The chemical problem at this site is how to cover a patch of greasy side chains while accommodating the charged and polar groups around it. The target, an ASCH domain-containing protein from a viral metagenome, presents helices bearing isoleucine, valine and leucine alongside arginines, glutamines and a loop with exposed backbone. The binder was a 74-residue minibinder made of two helices. All the structures and changes in binding described here were predicted rather than measured.

Target sequence: MSKLKIYKQALRSFIVTSRFNTETWSENKRFRERNPSIHCIYGSPDPVKREIPIDTPLFVLEMNNDTNQIIGIGLIQNRPSKNNYRIYSDGNYNRYKYVGHQHIMREDMTEEEEQIMQVFDILCFKGNRHMKRGQGLKAFPIETLFRCSIRMDLVKFVADMFEKRQLKNENI

Starting binder: SEEREKRRKALIRKIKEMMEEAKEEFEDMMEELRELKKNASKKIIEIIEFLIEMIEDAYEDDMEELEEALEELL

Predicted complex (target, then binder):
């Protein structure tokens, strides 16, 4: 069995991307202001990649295609909401909505977390393997994460970002 | 034939354009990663250095494929 296959089988959570522009991000933000129990929400025309099990935690890199920067990270479960939320004024061509109750804005990140976001900026927005095209939630390339895991497990790094904030909330 | 030669020349030009674009994107990525490394923590420097190696390897593979396609047309 290849080391890549072993890595894939061991994954308990996944990094995915969601594409926004300045306008759709603003509409998303206003929706969340009107619905404060919803800390992040994403639309997709298709379910997340079938290889990812249902109810698996997904860390969503929120891409702004106008600024070529990650806006923040949301945490959702791989399970579409049963509610038919209307986020955007120009209709609902994204059938599936994924809702989360944990979100980290980029300006609230530590220096080390910000540096990792700058790495993701380059990987998501630059080169012929950029992730700016398409709609909905798309998985960040697993082979890239696997090869990086020799030095640093980026999935674990992102998971730890949320875990640290959850522990702080429980101790307050 | 004249039409076949016209198509061959068009395809050669397109492959050369793809190679030029790939080179420009690669160099831009490398410059940004190297700049990021200057202010990065020790742990981040290690992953940036590994990413640079990984992207260089992928670029070389991509260029070899384009060069082989070009050679077949020449």
């Amino acid at each position: 069995m290849s080391k890549l296959k072993i890595y894939k089988q061991a994954l308990r959570s996944f990094i995915v991307t969601s594409r926004f522009n300045t306008e759709t991000w603003s509409e998303n933000k206003r929706f969340r202001e009107r619905n404060p129990s919803i800390h992040c929400i994403y639309g997709s025309p298709d379910p997340v990649k079938r290889e990812i099990p249902i109810d698996t935690p997904l860390f969503v890199l929120e891409m702004n295609n106008d600024t070529n920067q990650i806006i923040g990270i949301g945490l959702i479960q791989n399970r579409p909401s049963k509610n038919n939320y209307r986020i955007y004024s120009d209709g609902n061509y994204n059938r599936y909505k994924y809702v989360g109750h944990q979100h980290i804005m980029r300006e609230d990140m530590t220096e080390e977390e910000e540096q990792i976001m700058q790495v993701f900026d380059i990987l998501c927005f630059k080169g012929n393997r950029h992730m700016k095209r398409g709609q909905g939630l798309k998985a960040f390339p697993i082979e890239t994460l696997f090869r990086c895991s020799i030095r640093m497990d980026l999935v674990k790094f992102v998971a730890d970002m949320f875990e640290k904030r959850q522990l702080k909330n429980e101790n307050i | 034939s004249e039409e076949r030669e016209k198509r061959r020349k068009a395809l050669i030009r397109k492959i050369k354009e793809m190679m030029e674009e790939a080179k420009e994107e690669f160099e831009d990525m490398m410059e940004e990663l190297r700049e990021l490394k200057k202010n990065a923590s020790k742990k981040i420097i290690e992953i940036i250095e590994f990413l640079i190696e990984m992207i260089e390897d992928a670029y070389e593979d991509d260029m070899e494929e384009l060069e082989e396609a070009l050679e077949e047309l020449l």

In the starting model, the binder's first helix laid Met29, Leu33 and Leu36 across the region around target Val119 and Ile122. Its second helix brought Ile47, Phe50, Leu51 and Met54 against the region around target Arg147 and Cys148. Salt bridges joined binder Glu32 to target Lys126 and binder Asp62 to target Arg129. Each step began from the running best, and mutations were carried forward only if they improved the prediction.

Step 1 was Asp57Glu, in the binder's second helix, and binding to the target probably stayed about the same. The aspartate had only grazed target Arg147, whereas glutamate, longer by a methylene, reached it to form a salt bridge. An exposed ion pair may gain little once the costs of shedding water and ordering flexible side chains are paid. The starting design remained the running best.

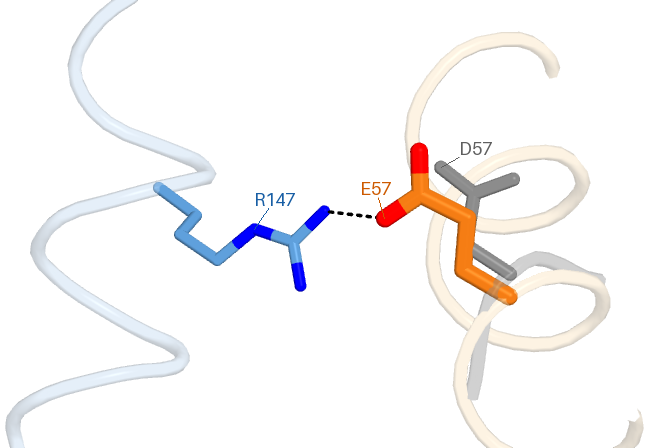
Asp57Glu is shown with the old side chain in gray, the new one in orange and target Arg147 in blue. Dashes in these pictures mark polar contacts in a single prediction; the text goes by what most predictions agree on, which may be fewer bonds.

Step 2 was Glu25Ala, in the first helix, and next to the running best this variant was predicted to bind better. The glutamate had hydrogen-bonded to the backbone of target Gly127, and alanine simply rested against that residue. Elsewhere, binder Met29 gained contact with target Leu123, while binder Ile44 lost touch with target Glu112. A plausible reading is that holding a carboxylate against the loop cost more in desolvation than its hydrogen bond repaid, so a methyl group fitted more cheaply. Ala25 was carried forward.

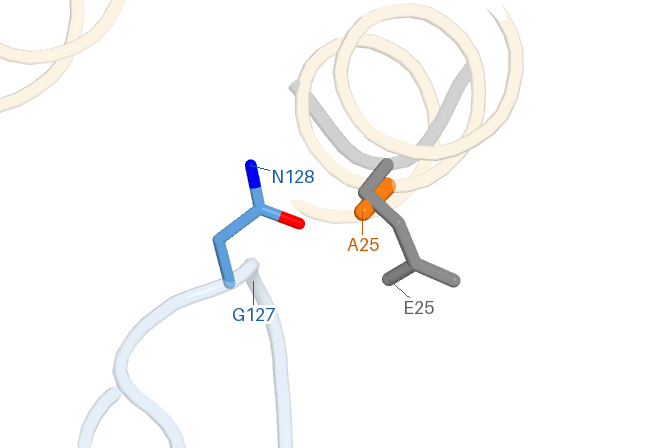
Glu25Ala is shown beside target Gly127 and Asn128.

Step 3 combined Leu36His in the first helix with Met54Gln in the second, and in the prediction the pair performed far worse than the running best. Leu36 had lain against target Gln118, Val119 and Ile122. Histidine added a hydrogen bond to Gln118 but gave up Val119. At binder position 54, glutamine kept the methionine's contact with target Arg147 and lost the one with Thr144. Putting a polar ring on a hydrophobic patch may have been costly, although this step alone could not divide the blame. Both mutations were dropped.

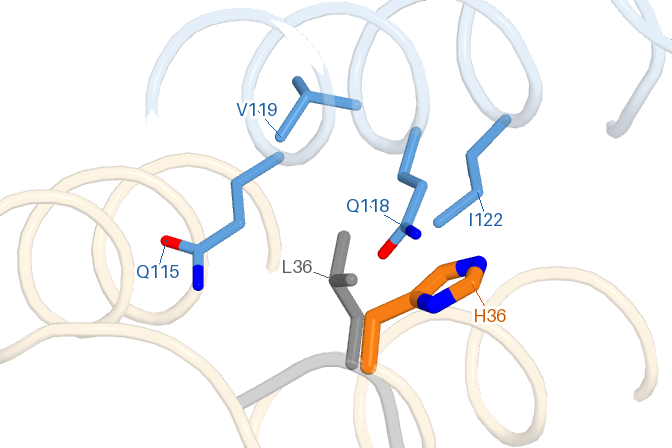
Leu36His is shown with target Gln115, Gln118, Val119 and Ile122.

Step 4 was Leu36Phe alone, and the resulting binder was likely far looser than the running best. Phenylalanine retained the leucine's partners and also reached target Gln115. Binder Ala58 gained contact with target Arg129, while binder Glu32 lost its packing against target Ile122. The rigid ring may have disturbed neighboring side chains in this particular design, but the contacts do not really explain so large a loss. Leucine stayed.

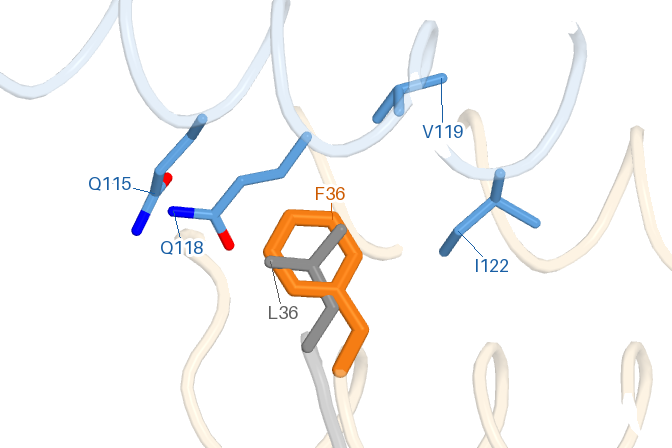
Leu36Phe is shown with target Gln115, Gln118, Val119 and Ile122.

Step 5 was Glu5Gly, near the start of the first helix, and engagement with the target was expected to remain steady. Neither residue made any lasting contact with the target. Glycine generally destabilizes helices, but any such cost this close to the chain's end did not show in the outcome. The mutation was not kept.

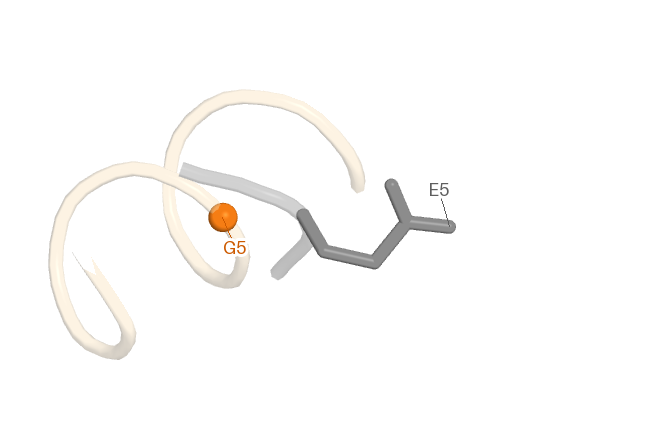
Glu5Gly is shown with no target residue close enough to be drawn.

Step 6 paired Met29Gln in the first helix with Ala58Phe in the second, and predicted binding improved. Met29 had touched target Ile122, Leu123, Lys126 and Gly127. Glutamine let go of Leu123, stayed against Lys126 and Gly127, and formed hydrogen bonds to the backbone of Ile122 and Lys126. At binder position 58, alanine had scarcely reached target Arg129, whereas phenylalanine lay against both Arg129 and Glu143.

Either change could have helped. A neutral amide can satisfy exposed backbone where a helix gives way to a loop, and an aromatic ring can cover the carbon-rich stems of charged side chains. Neither mutation was tried alone, so the credit belongs to the pair, and both joined the running best.

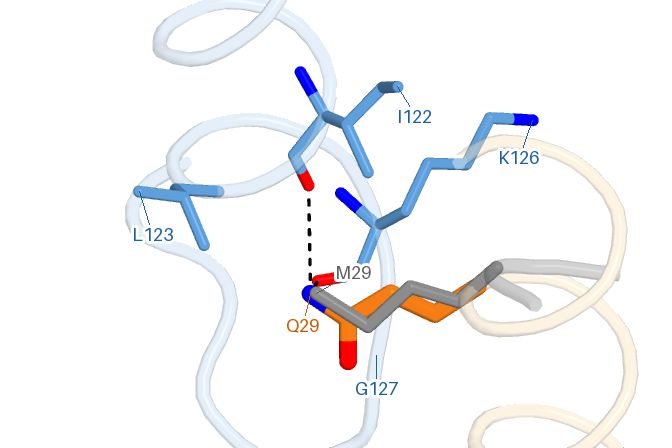
Met29Gln is shown with target Ile122, Leu123, Lys126 and Gly127.

Step 7 was Ile44Val, early in the second helix, and the variant was computed to bind about as well as the running best. Isoleucine had contacted target Gln115 and Ile116, while the shorter valine reached only Gln115. The contact with Ile116 therefore seemed to contribute little. Ile44 was retained.

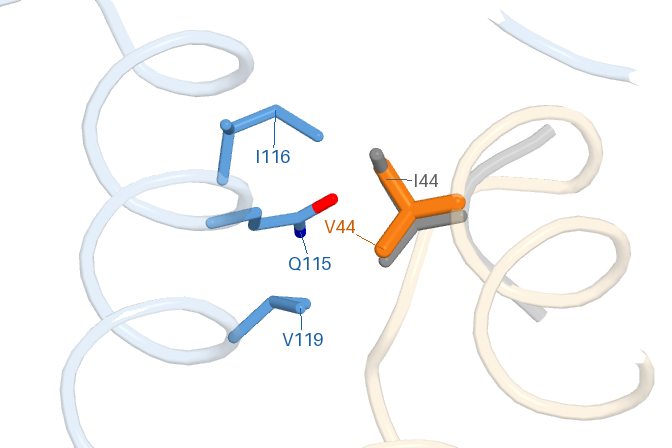
Ile44Val is shown near target Gln115, Ile116 and Val119.

Step 8 was Phe50Glu, in the second helix, and the modelled variant performed better against the target than the running best. Phenylalanine had spread over target Arg147, Cys148, Ile150 and Arg151. Glutamate had a smaller footprint, lying along Arg147 and forming a salt bridge with it. This arginine-rich edge apparently suited a complementary charge better than a broad hydrophobic ring. Since a new bridge to the same arginine had made no clear difference in step 1, the position of the acid and the residue it replaced probably mattered too. Glu50 was carried forward.

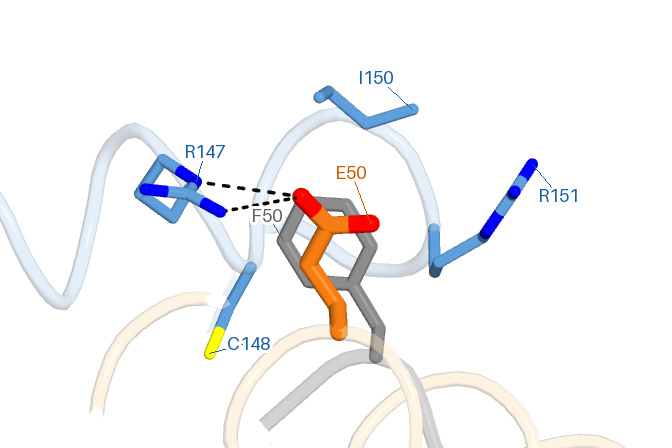
Phe50Glu is shown with target Arg147, Cys148, Ile150 and Arg151.

Step 9 was Met54Gln alone, and the prediction put this binder on par with the running best. Glutamine preserved the methionine's contacts with target Thr144 and Arg147 and added a hydrogen bond to Thr144, perhaps offsetting the cost of its greater polarity. This points toward Leu36His as the likelier cause of the loss in step 3, although the surrounding design had changed since then. Met54 stayed.

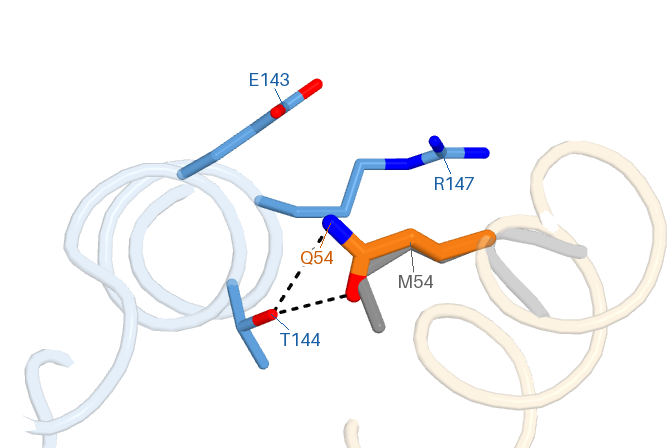
Met54Gln is shown with target Glu143, Thr144 and Arg147.

Step 10 combined Leu36Phe with Glu53Ile, a second-helix mutation, and predicted engagement with the target held steady. Phenylalanine again added target Gln115 to the leucine's partners, while binder position 53 only brushed target Arg147 as either glutamate or isoleucine.

The contrast with step 4 means that phenylalanine at position 36 was not always harmful. The mutations adopted in between, or Glu53Ile itself, may have made the ring easier to accommodate. Binder Glu32 did not lose its contact with target Ile122 this time, but that does not establish a cause. Neither mutation was kept.

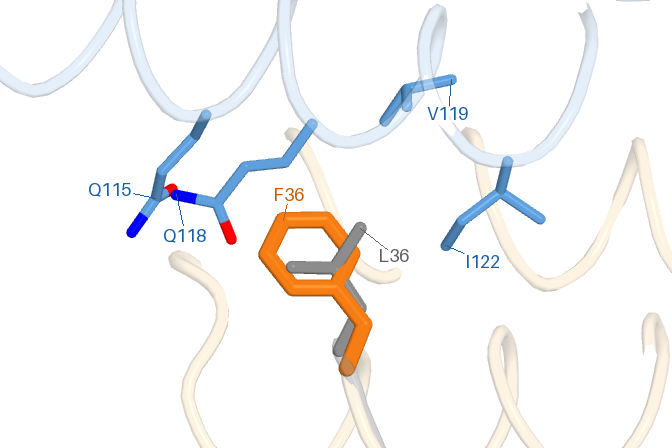
Leu36Phe is shown among target Gln115, Gln118, Val119 and Ile122.

Step 11 was Glu46Gly, in the second helix, and modelled binding was essentially unchanged. Removing the side chain left little of its contact with target Arg151, and binder Glu50 switched its salt bridge from target Arg147 to Arg151. At target Asn128, a backbone hydrogen bond involving binder Ala22 appeared as the hydrogen bond from binder Asp62 disappeared. These exchanges may have roughly cancelled. Glu46 was retained.

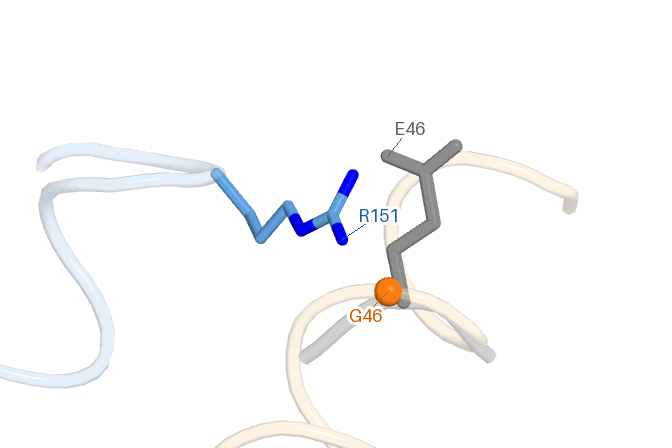
Glu46Gly is shown beside target Arg151.

Step 12 was Ile47Leu, also in the second helix, and the variant was expected to bind about as well as the running best. Leucine maintained the contacts with target Cys148 and Met152 and extended to Val119. Binder Glu50 shifted its packing from target Arg147 to Arg151. This hydrophobic spot seemed to accept either branching pattern, and Ile47 stayed.

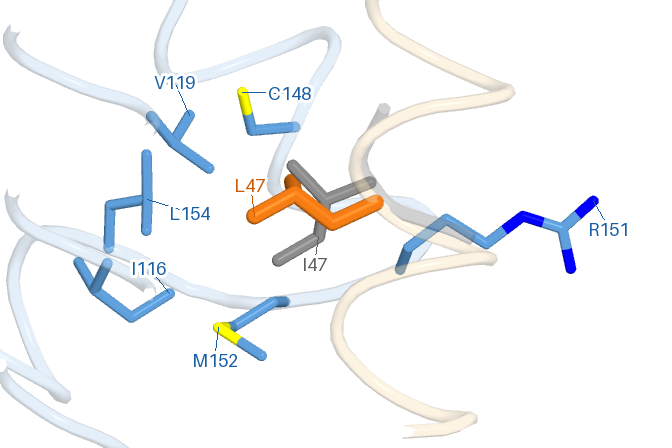
Ile47Leu is shown with target Ile116, Val119, Cys148, Arg151, Met152 and Leu154.

Step 13 was Leu33Ile, in the first helix, and its computed performance was level with the running best. Both isomers leaned on target Ile122, and binder Ala22 picked up a contact with target Asn128. An aliphatic side chain of this size appeared sufficient in either shape. The running best kept Leu33.

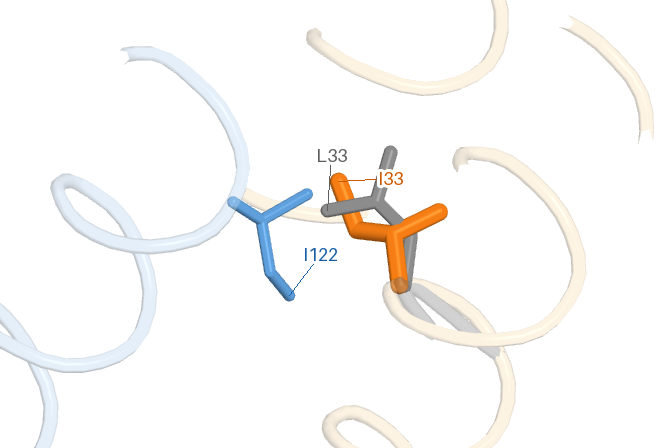
Leu33Ile is shown beside target Ile122.

Step 14 was Ala22Asn, in the first helix, and the binder was predicted to be about as tight as the running best. Alanine had been at the limit of contact with target Asn128, whereas asparagine settled against it and made a backbone hydrogen bond. Binder Asp62 lost its own hydrogen bond to Asn128, so the target residue may merely have traded partners. Ala22 was retained.

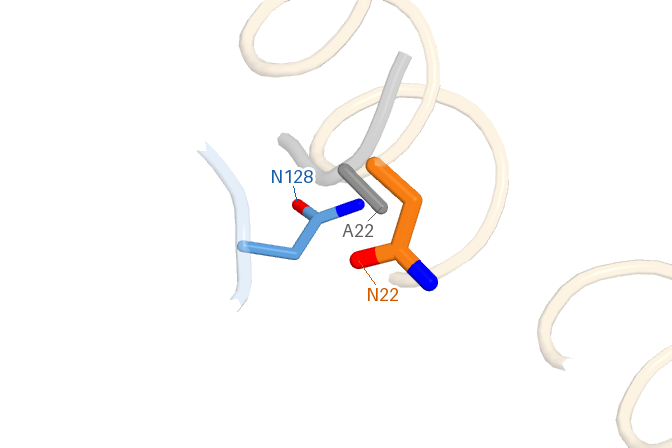
Ala22Asn is shown beside target Asn128.

Step 15 paired Glu32Asp in the first helix with Glu53Ile, and engagement with the target likely remained steady in the model. The shorter aspartate no longer lay along target Lys126, but it preserved the salt bridge to that lysine and the contact with Ile122. Binder position 53 again stayed at the fringe of target Arg147. The charge at position 32 may have mattered more than its reach, though no variant removed that charge. Neither mutation was adopted.

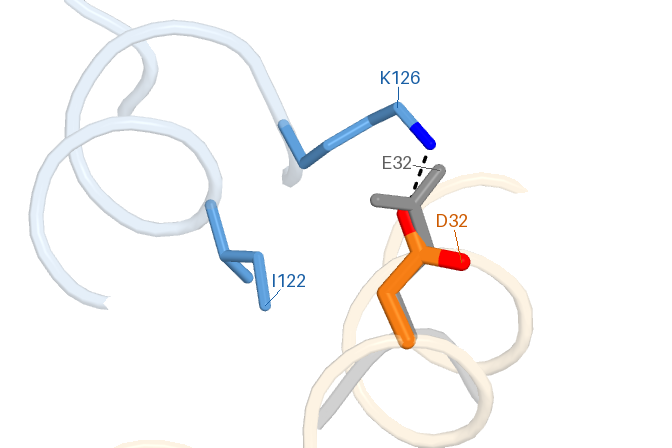
Glu32Asp is shown with target Ile122 and Lys126.

Step 16 was Asp57Thr, and binding was predicted to persist largely unchanged. In the running best, binder Asp57 by now formed a salt bridge with target Arg147, while threonine made no sustained contact with the target. Together with step 1, this suggested that a bridge from position 57 was dispensable, here perhaps because binder Glu50 also paired with that arginine. Asp57 stayed.

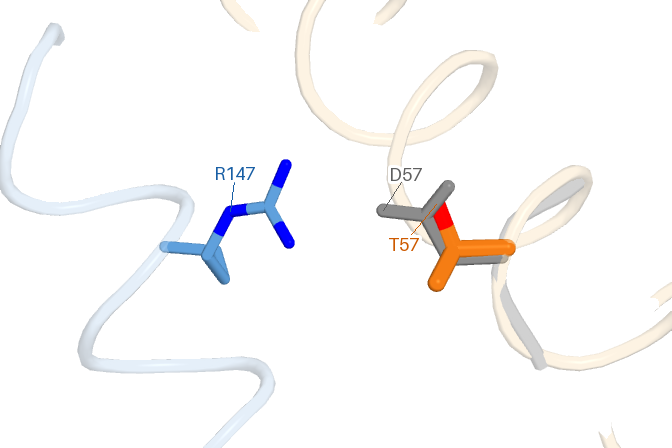
Asp57Thr is shown near target Arg147.

Step 17 combined Ile47Leu with Glu53Ile, and next to the running best the variant was computed to bind about equally well. Leucine again added target Val119 to Cys148 and Met152, and binder Ile53 only skimmed target Arg147. Binder Glu46 lost contact with target Arg151, while Glu50 moved its packing from Arg147 to Arg151. Comparison with step 12 suggested that Glu53Ile added little, consistent with its peripheral location. Neither mutation was kept.

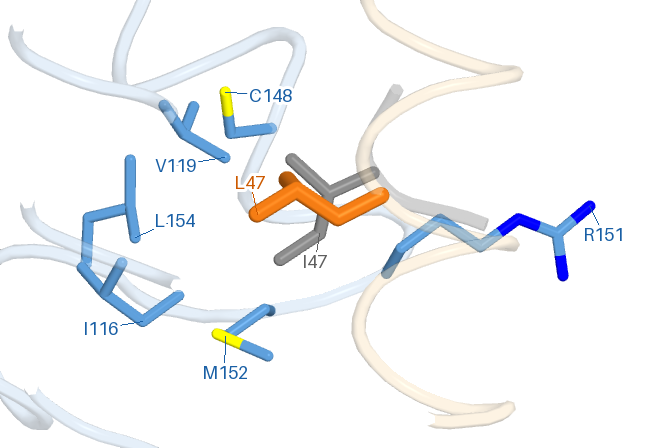
Ile47Leu is shown among target Ile116, Val119, Cys148, Arg151, Met152 and Leu154.

The best design overall was the one reached in step 8, carrying Glu25Ala, Met29Gln, Phe50Glu and Ala58Phe. It was predicted to bind far better than the starting design, and its interface was modelled with confidence.

Final binder: SEEREKRRKALIRKIKEMMEEAKEAFEDQMEELRELKKNASKKIIEIIEELIEMIEDFYEDDMEELEEALEELL

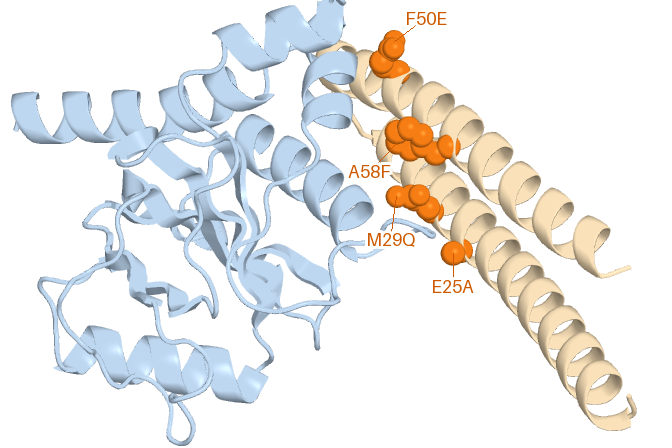
The whole final complex is shown with the target in pale blue, the binder in pale orange and the side chains that differ from the start as orange spheres.

For this target, the predictions favored an aliphatic center, with binder Leu33, Leu36, Ile44, Ile47 and Leu51 covering target Ile116, Val119, Ile122, Leu123, Cys148 and Met152. Conservative swaps were tolerated at positions 33, 44 and 47, while position 51 was never varied. Leucine was the safest choice at position 36, where histidine was part of a large predicted loss and phenylalanine was either very harmful or neutral, depending on the rest of the design.

Along the target loop from Lys126 to Arg129, the predictions favored a small, uncharged residue at binder position 25, plus the combination of a backbone-bonding glutamine at 29 and an aromatic ring at 58. Binder Asp28 and Glu32 paired with target Lys126, and binder Asp62 with target Arg129. Facing target Arg147 and Arg151, an acid was preferred at binder position 50, whereas the changes tried at 46, 53, 54 and 57 brought no gain. On these predictions, the things to avoid are rings at position 36, glutamate at 25, phenylalanine at 50, and the assumption that an extra contact will mean tighter binding.